# Binding a Duganella DUF1566 domain: backbone edges and aromatic surfaces

An exposed protein backbone is hard to bind, because its polar groups already hydrogen-bond with water and a partner must repay the cost of displacing it. The target here, a DUF1566 domain-containing protein from Duganella, offered such backbone alongside aromatic and charged side chains. An 81-residue minibinder had to accommodate all three.

Every structure and binding outcome below was predicted from a computed model of the interface, and none was measured.

Target sequence: MDHADVLHIIEDRTFTAKMGERTITGLMVESTWNGLTNYTAANGANLVVLDAERRVVTGSAALLVHLGLGEPQIGAEFSGGIYAGLTEVDGKPARLIMLLPHAVDVSWDTAMDWAKLQGGHLPTRAEQRTLIENVKSHFEPRWYWSCDQHADFPSYAWLQLFGNGYQVSYH

Starting binder sequence: MERRVVPAVPPEEHEEDLEARASLTPEQLRELLRRYLRGEIDTLPGMTKRELRSKSPEELLRIFEARAEEAGADPSIVRRR

Predicted complex (target, then binder):
């Protein structure tokens, strides 16, 4: 079918997008056709097309995220780092952004301080599992500190070996 | 909401000790701990001599149970004869 069987006007959502030097504002129209979902400005300008799995077919990941329609791709540059997927903060989902200058040859205390100076934090043990699963290519096959201390022995902190995902505690 | 993380690597001088510790099976960890508690050896992987002197046998057993559990083994293997 070459017409939109399902046409939804997102009348409550105005958007502002920059395309080159132009700023585009207006209402966004959603239409679904042949397994593709198309988002257009009310003036007909194409914004983004998604497949049935909501992957970008036309448009850009940056535009998709700017419009509030999805997440960046795993491994893509995003928000000053590398998008590594989702994590939790206080029980709520958060975008996990890995910052690129890694610290090397540092004690746990120095690593904790250095991460904060970079505007981030050491990963939790769970975040390290997400990192090896999603962005392993950015790591050496070495041990990496987490921010998690051992529950019984707080002078010990957990690490992960990025060759295979083993986690141990160490002083 | 964003969670920004910075990976960090421990001092290179610890890597040999970490590799030795990570390469031991739970059975091997149990045997080393048993020998240490009997006085047959005076070192354990991943611990300094000062740490060893400051910890009771029960504390050492709990540390090694945690290590076995980390490796996916039944922690009770550490206490077997």
């Amino acid at each position: 079918m070459d017409h939109a069987d399902v046409l939804h006007i997102i009348e409550d959502r105005t958007f502002t997008a920059k395309m080159g030097e132009r700023t585009i504002t207006g209402l966004m129209v959603e239409s679904t056709w042949n397994g593709l979902t198309n988002y257009t400005a009310a003036n007909g300008a194409n914004l983004v097309v998604l497949d049935a799995e909501r992957r970008v077919v036309t448009g850009s990941a940056a535009l998709l995220v700017h419009l509030g329609l999805g997440e960046p791709q795993i491994g893509a540059e995003f928000s000053g780092g590398i998008y590594a997927g989702l994590t939790e903060v206080d029980g709520k989902p958060a975008r996990l952004i890995m910052l690129l200058p890694h610290a090397v040859d540092v004690s746990w205390d120095t690593a904790m301080d250095w991460a904060k100076l970079q505007g981030g934090h050491l990963p939790t043990r769970a975040e390290q599992r997400t990192l090896i699963e999603n962005v392993k290519s950015h790591f050496e096959p070495r041990w990496y500190w987490s921010c998690d201390q051992h529950a019984d022995f707080p002078s010990y902190a957990w690490l992960q070996l990025f060759g295979n995902g083993y986690q141990v505690s160490y002083h | 909401m964003e969670r920004r993380v910075v990976p960090a690597v421990p001092p290179e001088e610890h890597e040999e000790d970490l590799e030795a510790r990570a390469s031991l099976t739970p059975e091997q960890l149990r045997e080393l701990l048993r020998r240490y508690l009997r006085g047959e050896i005076d070192t354990l992987p991943g611990m300094t001599k000062r740490e060893l002197r400051s910890k009771s046998p029960e504390e050492l057993l709990r540390i090694f149970e945690a290590r076995a559990e980390e490796a996916g083994a039944d922690p009770s293997i550490v206490r077997r004869r």

Each variant was made from, and compared with, the best design up to that point, called the template. All mutations were in the binder.

## The N-terminal strand and helices 3 and 4

The first variant combined E2A, V5L and V6Y. The binder's Glu2 had hydrogen-bonded to the target's Ser79 and touched Ile97. Val5 had packed against target Leu96, Met98 and Pro123, and Val6 against target Leu99, Ala115 and Gln118. The prediction flagged a gain in affinity, and this variant became the template.

Ala2 made little contact, but Leu5 reached target Glu127 and Leu131, and Tyr6 added target Trp114 and Gly120. Positions 5 and 6 kept their backbone hydrogen bonds. Larger side chains probably covered more surface without disturbing the strand pairing, although no single mutation could be credited.

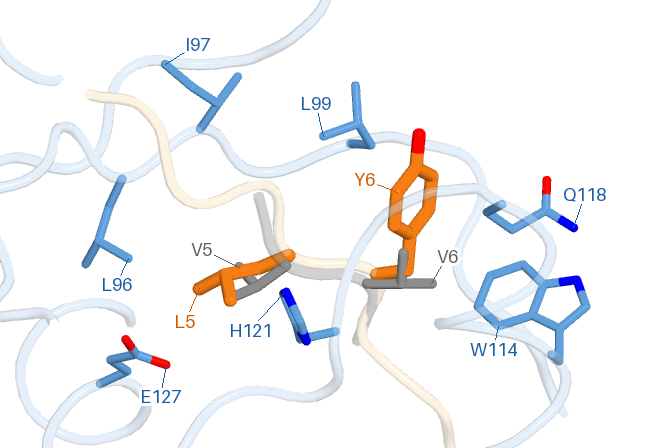
V5L and V6Y, with old side chains in gray, new ones in orange and target residues, including Leu96, Leu99, Trp114 and Glu127, in blue. Each close-up shows one of several predicted models, with close polar atoms joined by dashes; a bond that most other predictions lack is treated as absent in the text.

A66R changed an alanine in helix 4 that lay against the target's Phe153. As a result, predicted affinity fell sharply. Arg66 found no stable partner, and binder Thr48 and Glu51 lost contact with target His171. A long, charged side chain may have been too large for this close approach, displacing neighboring parts of the binder.

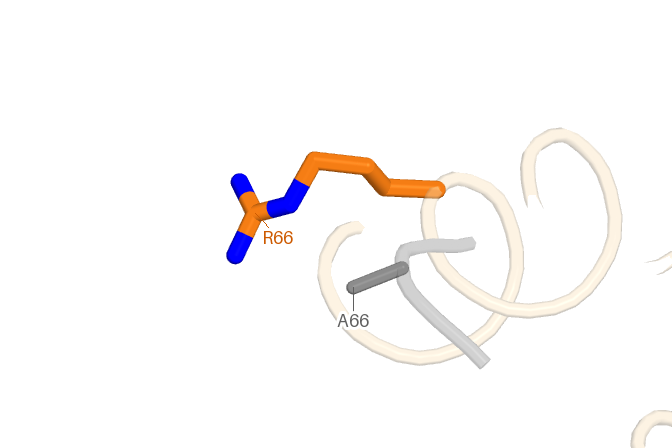
A66R, with the old binder laid onto the new pose and no target residue close enough to be drawn.

P7K, A8D and I63M came together. Binder Pro7 had nestled among target Met98, His102, Phe139 and Tyr144, Ala8 had touched target Ala103 and Ala111, and Ile63 had rested on target Phe153. So edited, the binder was expected to bind far less strongly. The model could not place it reliably. Introducing charges into a closely packed segment was a plausible cause, but I63M could also have contributed.

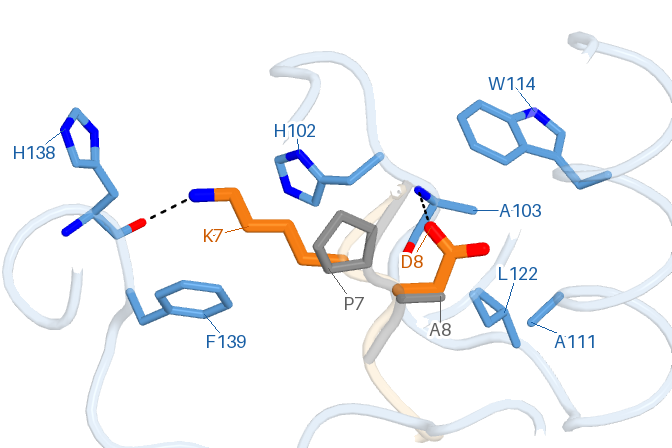
P7K and A8D among target residues including His102, Ala103, Ala111 and Phe139.

E51Q removed the charge from a helix 3 glutamate that hydrogen-bonded to target Tyr156 and touched His171. The predicted outcome was a loss of binding. Gln51 held no lasting contact, and binder Ala66 came away from target Phe153. A carboxylate accepts hydrogen bonds more strongly than an amide, which may explain why such a similar shape was not enough.

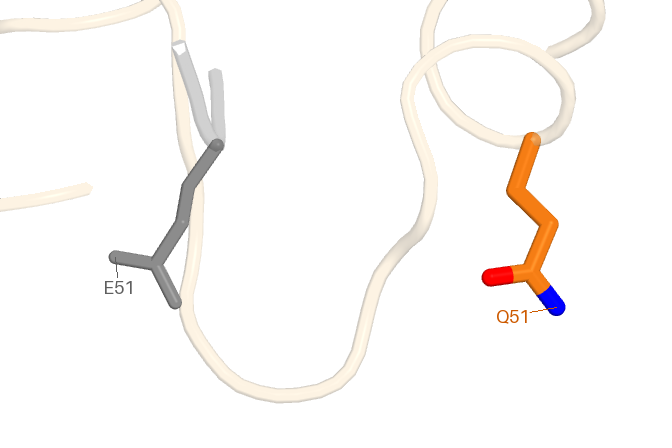
E51Q, with the old binder laid onto the new pose and no target residue near enough to show.

## Helix 1 and the extended segment

R21L replaced a helix 1 arginine that touched target Val168 and hydrogen-bonded to the backbone of Ser169. The model flagged higher affinity, and the mutation was carried forward. Leu21 packed against target Tyr170, while binder Arg67 took over the bond to Ser169. The exchange apparently added a nonpolar contact while keeping that backbone satisfied.

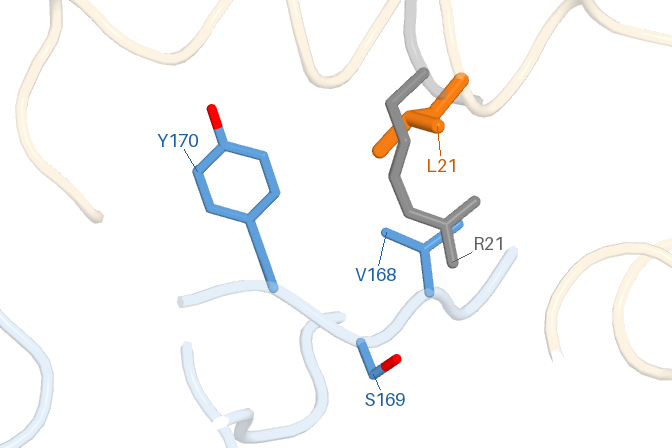
R21L beside target Val168, Ser169 and Tyr170.

L18A shortened a binder leucine that spanned target Trp143, Leu159 and Tyr170. Affinity was predicted to be lost as a result. Ala18 reached only Trp143. Binder His14 and Glu15 formed new hydrogen bonds to the target's backbone, but these seemingly could not compensate for an underfilled hydrophobic patch.

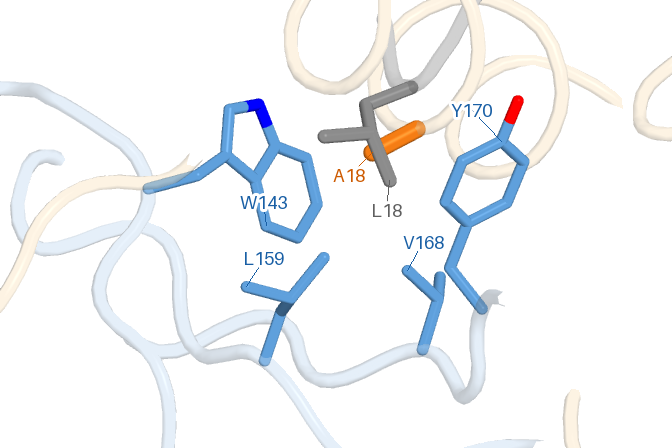
L18A with target Trp143, Leu159, Val168 and Tyr170.

R4V altered a strand arginine that hydrogen-bonded to both the side chain and backbone of target Ser79 and leaned on Leu99. With this mutation, the binder was expected to bind less strongly. Val4 kept the Leu99 contact and the backbone bond to target His121, but lost Ser79. Valine generally suits a strand, so the missing polar reach was the likelier explanation.

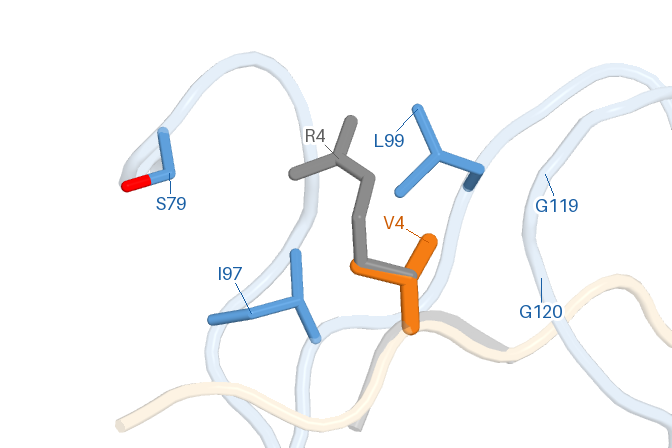
R4V near target Ser79, Ile97 and Leu99.

V9L lengthened a loop residue that packed against target Val104 and Tyr144 and made backbone bonds to Ala103, Asp105 and Val106. The computed outcome was a gain in binding, making this the new template. Leu9 preserved those contacts and also reached target Arg142, while binder Tyr6 gained a hydrogen bond to the backbone of target Gln118. The extra carbon probably filled spare room.

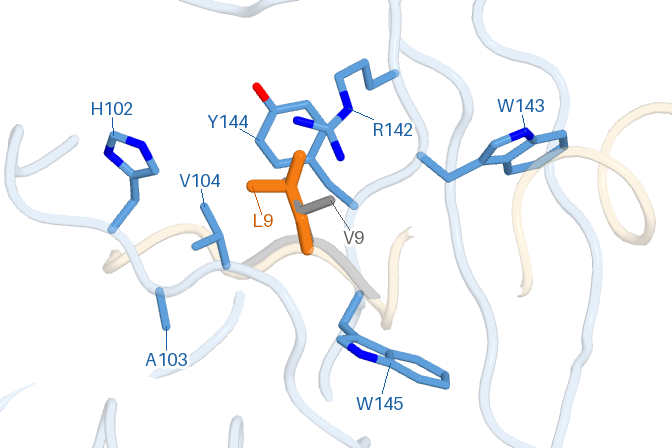
V9L among target residues including Val104, Arg142 and Tyr144.

## Helix 4, the tail and the N-terminal anchor

I63A trimmed the binder isoleucine resting on target Phe153. The prediction flagged a large drop in affinity. Ala63 still touched the ring, so the contacts alone did not explain the drop. A methyl group may simply have buried too little of it.

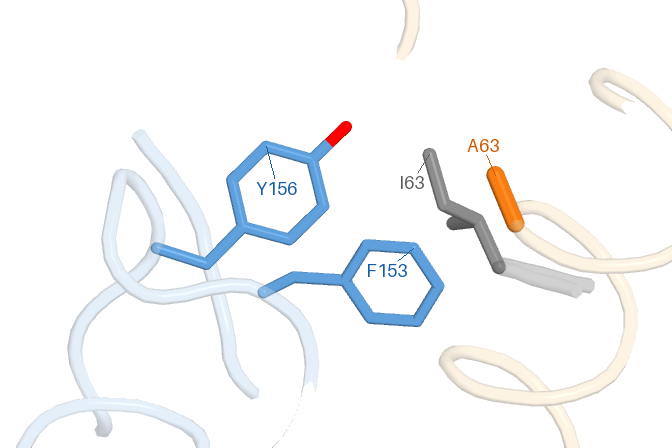
I63A beside target Phe153 and Tyr156.

R79V changed a residue in the binder's tail that had no persistent contact with the target. Predicted affinity was neither gained nor lost to any clear degree, and the template stayed. Val79 only grazed target Asn164, consistent with a position at the fringe of the interface.

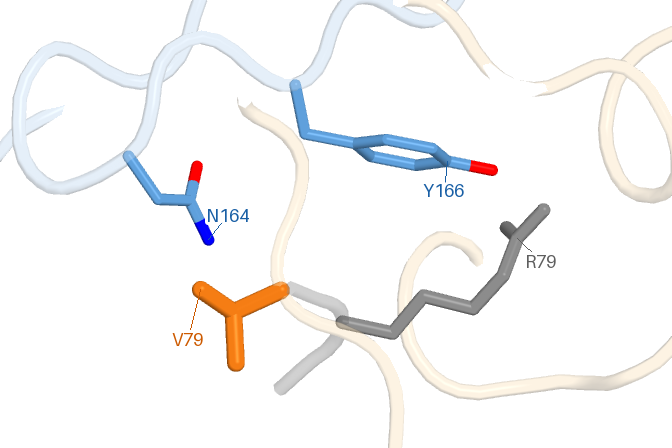
R79V near target Asn164 and Tyr166.

R3I, A8Q and P10M were made at once. Binder Arg3 had formed a salt bridge with target Glu127 and hydrogen bonds to His121 and the backbone of Leu122. Ala8 had touched target Ala111, and Pro10 had packed against target Trp143, Trp145 and Leu159. This binder was expected to bind much more weakly. No dependable complex emerged. Losing arginine's polar network, crowding position 8 or freeing the proline's backbone could each have been responsible.

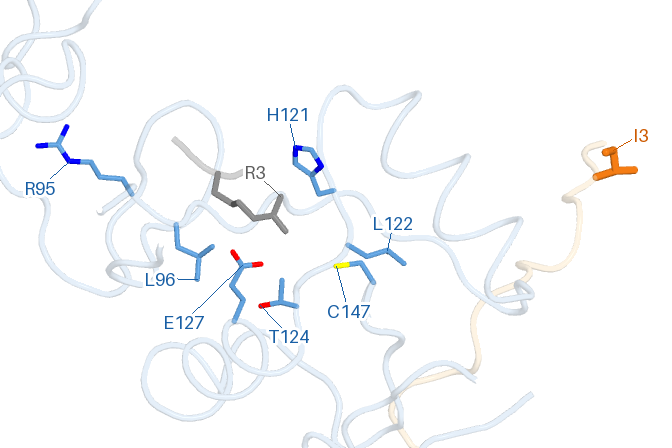
R3I, with the variant laid onto the earlier design's pose, near target His121, Leu122 and Glu127.

## The face of helix 1

L18E put a carboxylate where the binder's leucine met target Trp143, Leu159 and Tyr170. The predicted outcome was a large loss of binding. The model again found no trustworthy placement. Burying an unpaired charge is costly, and together with L18A this suggested a need for both bulk and nonpolar character.

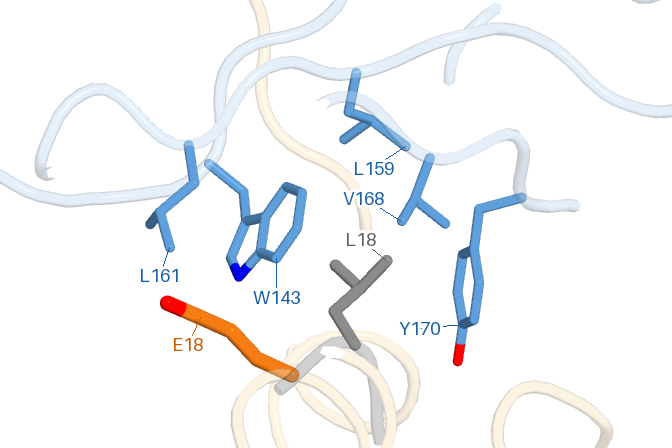
L18E, with the variant laid onto the earlier design's pose, facing target Trp143, Leu159 and Tyr170.

L21R restored the original arginine in place of a leucine that, in this template, only brushed target Val168, Ser169 and Tyr170. The model flagged a steep fall in affinity. Arg21 packed against Val168, but binder Arg67 lost its bond to Ser169, and binder Ile77 left target Tyr166. Leucine's advantage may therefore have lain mostly in letting other residues settle.

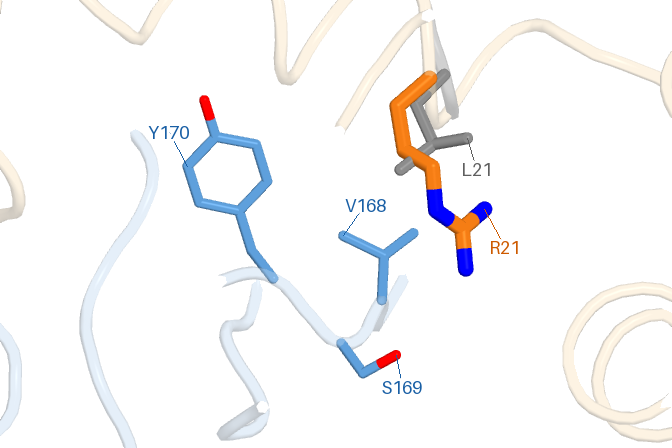
L21R beside target Val168, Ser169 and Tyr170.

E15A, L21I and R79I formed the next variant. Binder Glu15 had made a salt bridge with target Arg142, Leu21 had lightly touched the target strand around Ser169, and Arg79 had been unengaged. Together, the mutations cost a great deal of predicted affinity. Ala15 and Ile79 had no regular partners, Ile21 contacted target Trp143, and helix 4 lost contacts with target His150 and Phe153. The missing salt bridge and a β-branched residue in a helix were both plausible causes.

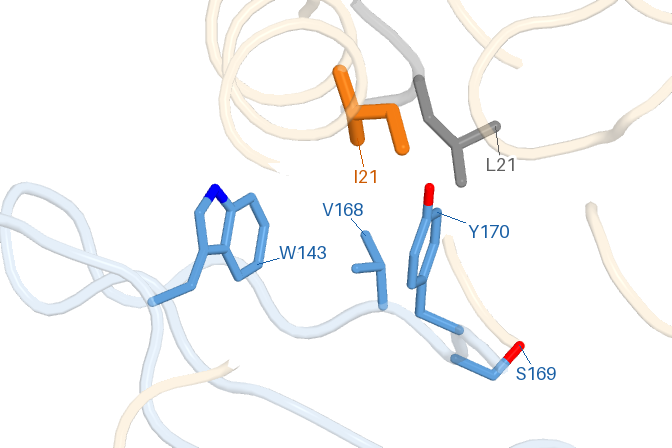
L21I with target Trp143, Val168, Ser169 and Tyr170.

## The loop after the strand and the neighboring helices

Y6L, E12K and A22K were introduced together. Binder Tyr6 had packed against target Leu99, Pro101, Trp114 and their neighbors, and bonded to the Gln118 backbone. Glu12 had bonded through its backbone to target Asp105, and Ala22 had touched target Trp143 and Tyr166. The edited binder was expected to bind far less strongly.

Leu6 retained the packing partners but lost the Gln118 bond. Lys12 kept its backbone bond, and Lys22 added target Leu161. That lost bond, or a lysine among hydrophobic residues, may have mattered, but the contacts changed too little to settle it.

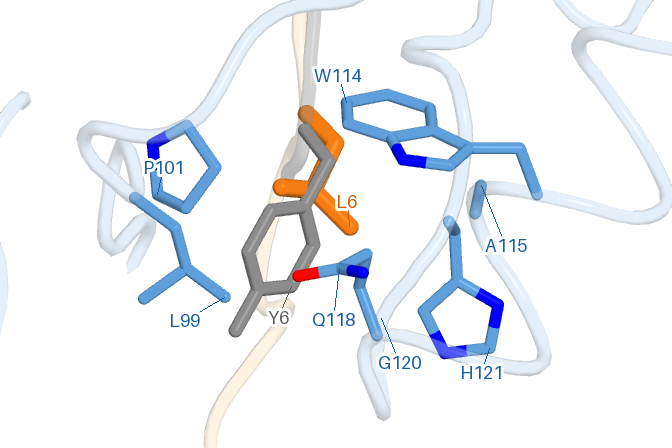
Y6L among target residues including Leu99, Pro101, Trp114 and Gln118.

P7I replaced the binder proline lying against target His102, Phe139 and Tyr144. The computed outcome was no real change in binding, so the template was retained. Ile7 kept those partners and the backbone bond to target Ala103, and added Met98. Nonpolar filling seemed to matter more here than proline's ring.

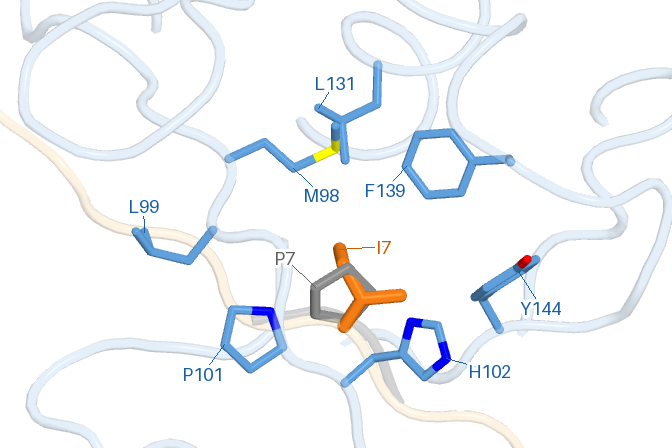
P7I with target residues including Met98, His102, Phe139 and Tyr144.

Y6I changed only the binder tyrosine that reached target Pro101 and Trp114 and bonded to Gln118. The prediction flagged lower affinity. Ile6 lost both of those packing contacts and the Gln118 hydrogen bond. This suggested that tyrosine contributed through its long ring and polar tip, neither of which isoleucine could supply.

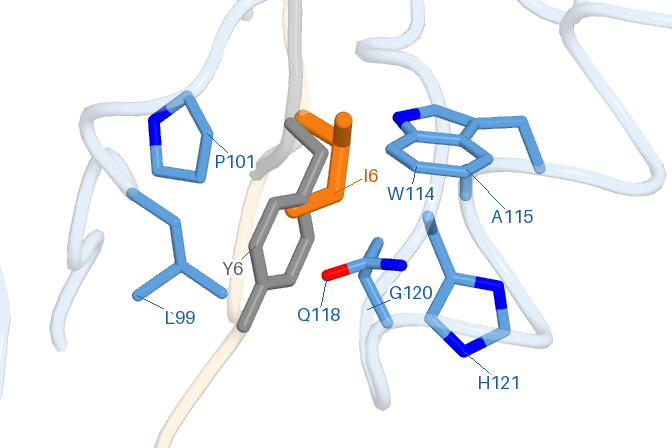
Y6I among target residues including Leu99, Pro101, Trp114 and Gln118.

R62V shortened a helix 4 arginine that lay against target Phe153. As a result, predicted affinity dropped heavily. Val62 still touched the ring, but binder Glu70 lost its hydrogen bond to target His150. Arginine may have covered the aromatic face better, or valine may have disturbed the helix.

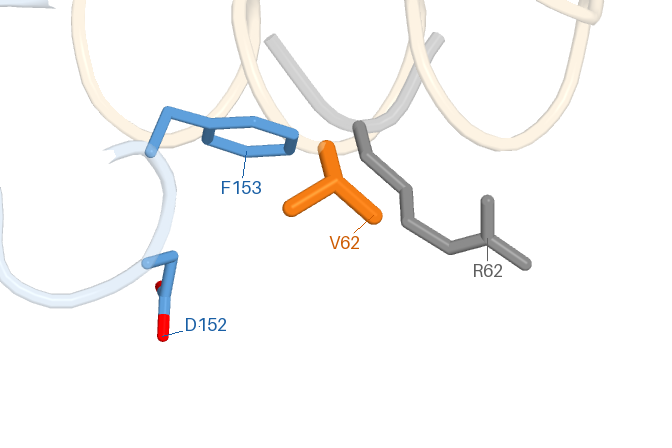
R62V beside target Asp152 and Phe153.

## The interface as a whole

The best design carried E2A, V5L, V6Y, V9L and R21L. It was predicted to bind far better than the starting binder, with a confidently modelled interface.

Final binder sequence: MARRLYPALPPEEHEEDLEALASLTPEQLRELLRRYLRGEIDTLPGMTKRELRSKSPEELLRIFEARAEEAGADPSIVRRR

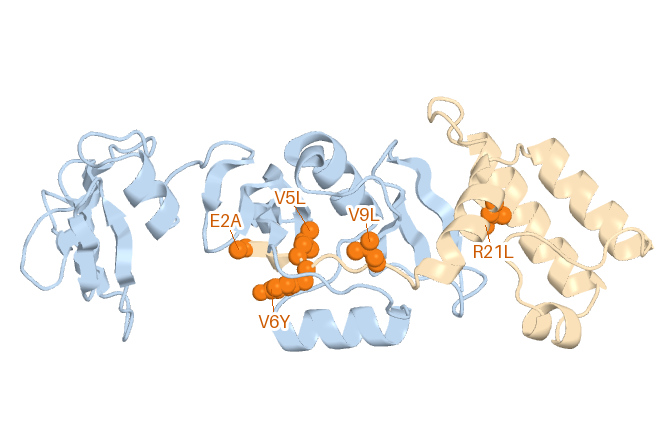
The whole final complex, with the target in pale blue, the binder in pale orange and side chains that differ from the start as orange spheres.

The predictions favored an extended binder segment hydrogen-bonded along the target's backbone, with side chains fitted to each neighborhood. They supported arginine at position 4 for target Ser79, tyrosine at 6 for Trp114 and Gln118, proline or isoleucine at 7, and leucine at 9 beside Tyr144. Arg3, Leu5, Ala8, Pro10 and Glu15 also belonged to the best interface, but were never tested singly.

In the binder's helices, the predictions favored leucine at 18 for the target's Trp143 patch, leucine over arginine at 21, and glutamate at 51 for target Tyr156. Around target Phe153, they preferred Arg62, Ile63 and a small residue at 66. They argued against placing charge at 18, 21 or 66, shrinking the side chains at 18, 62 or 63, and giving up the polar groups at 4 or 6.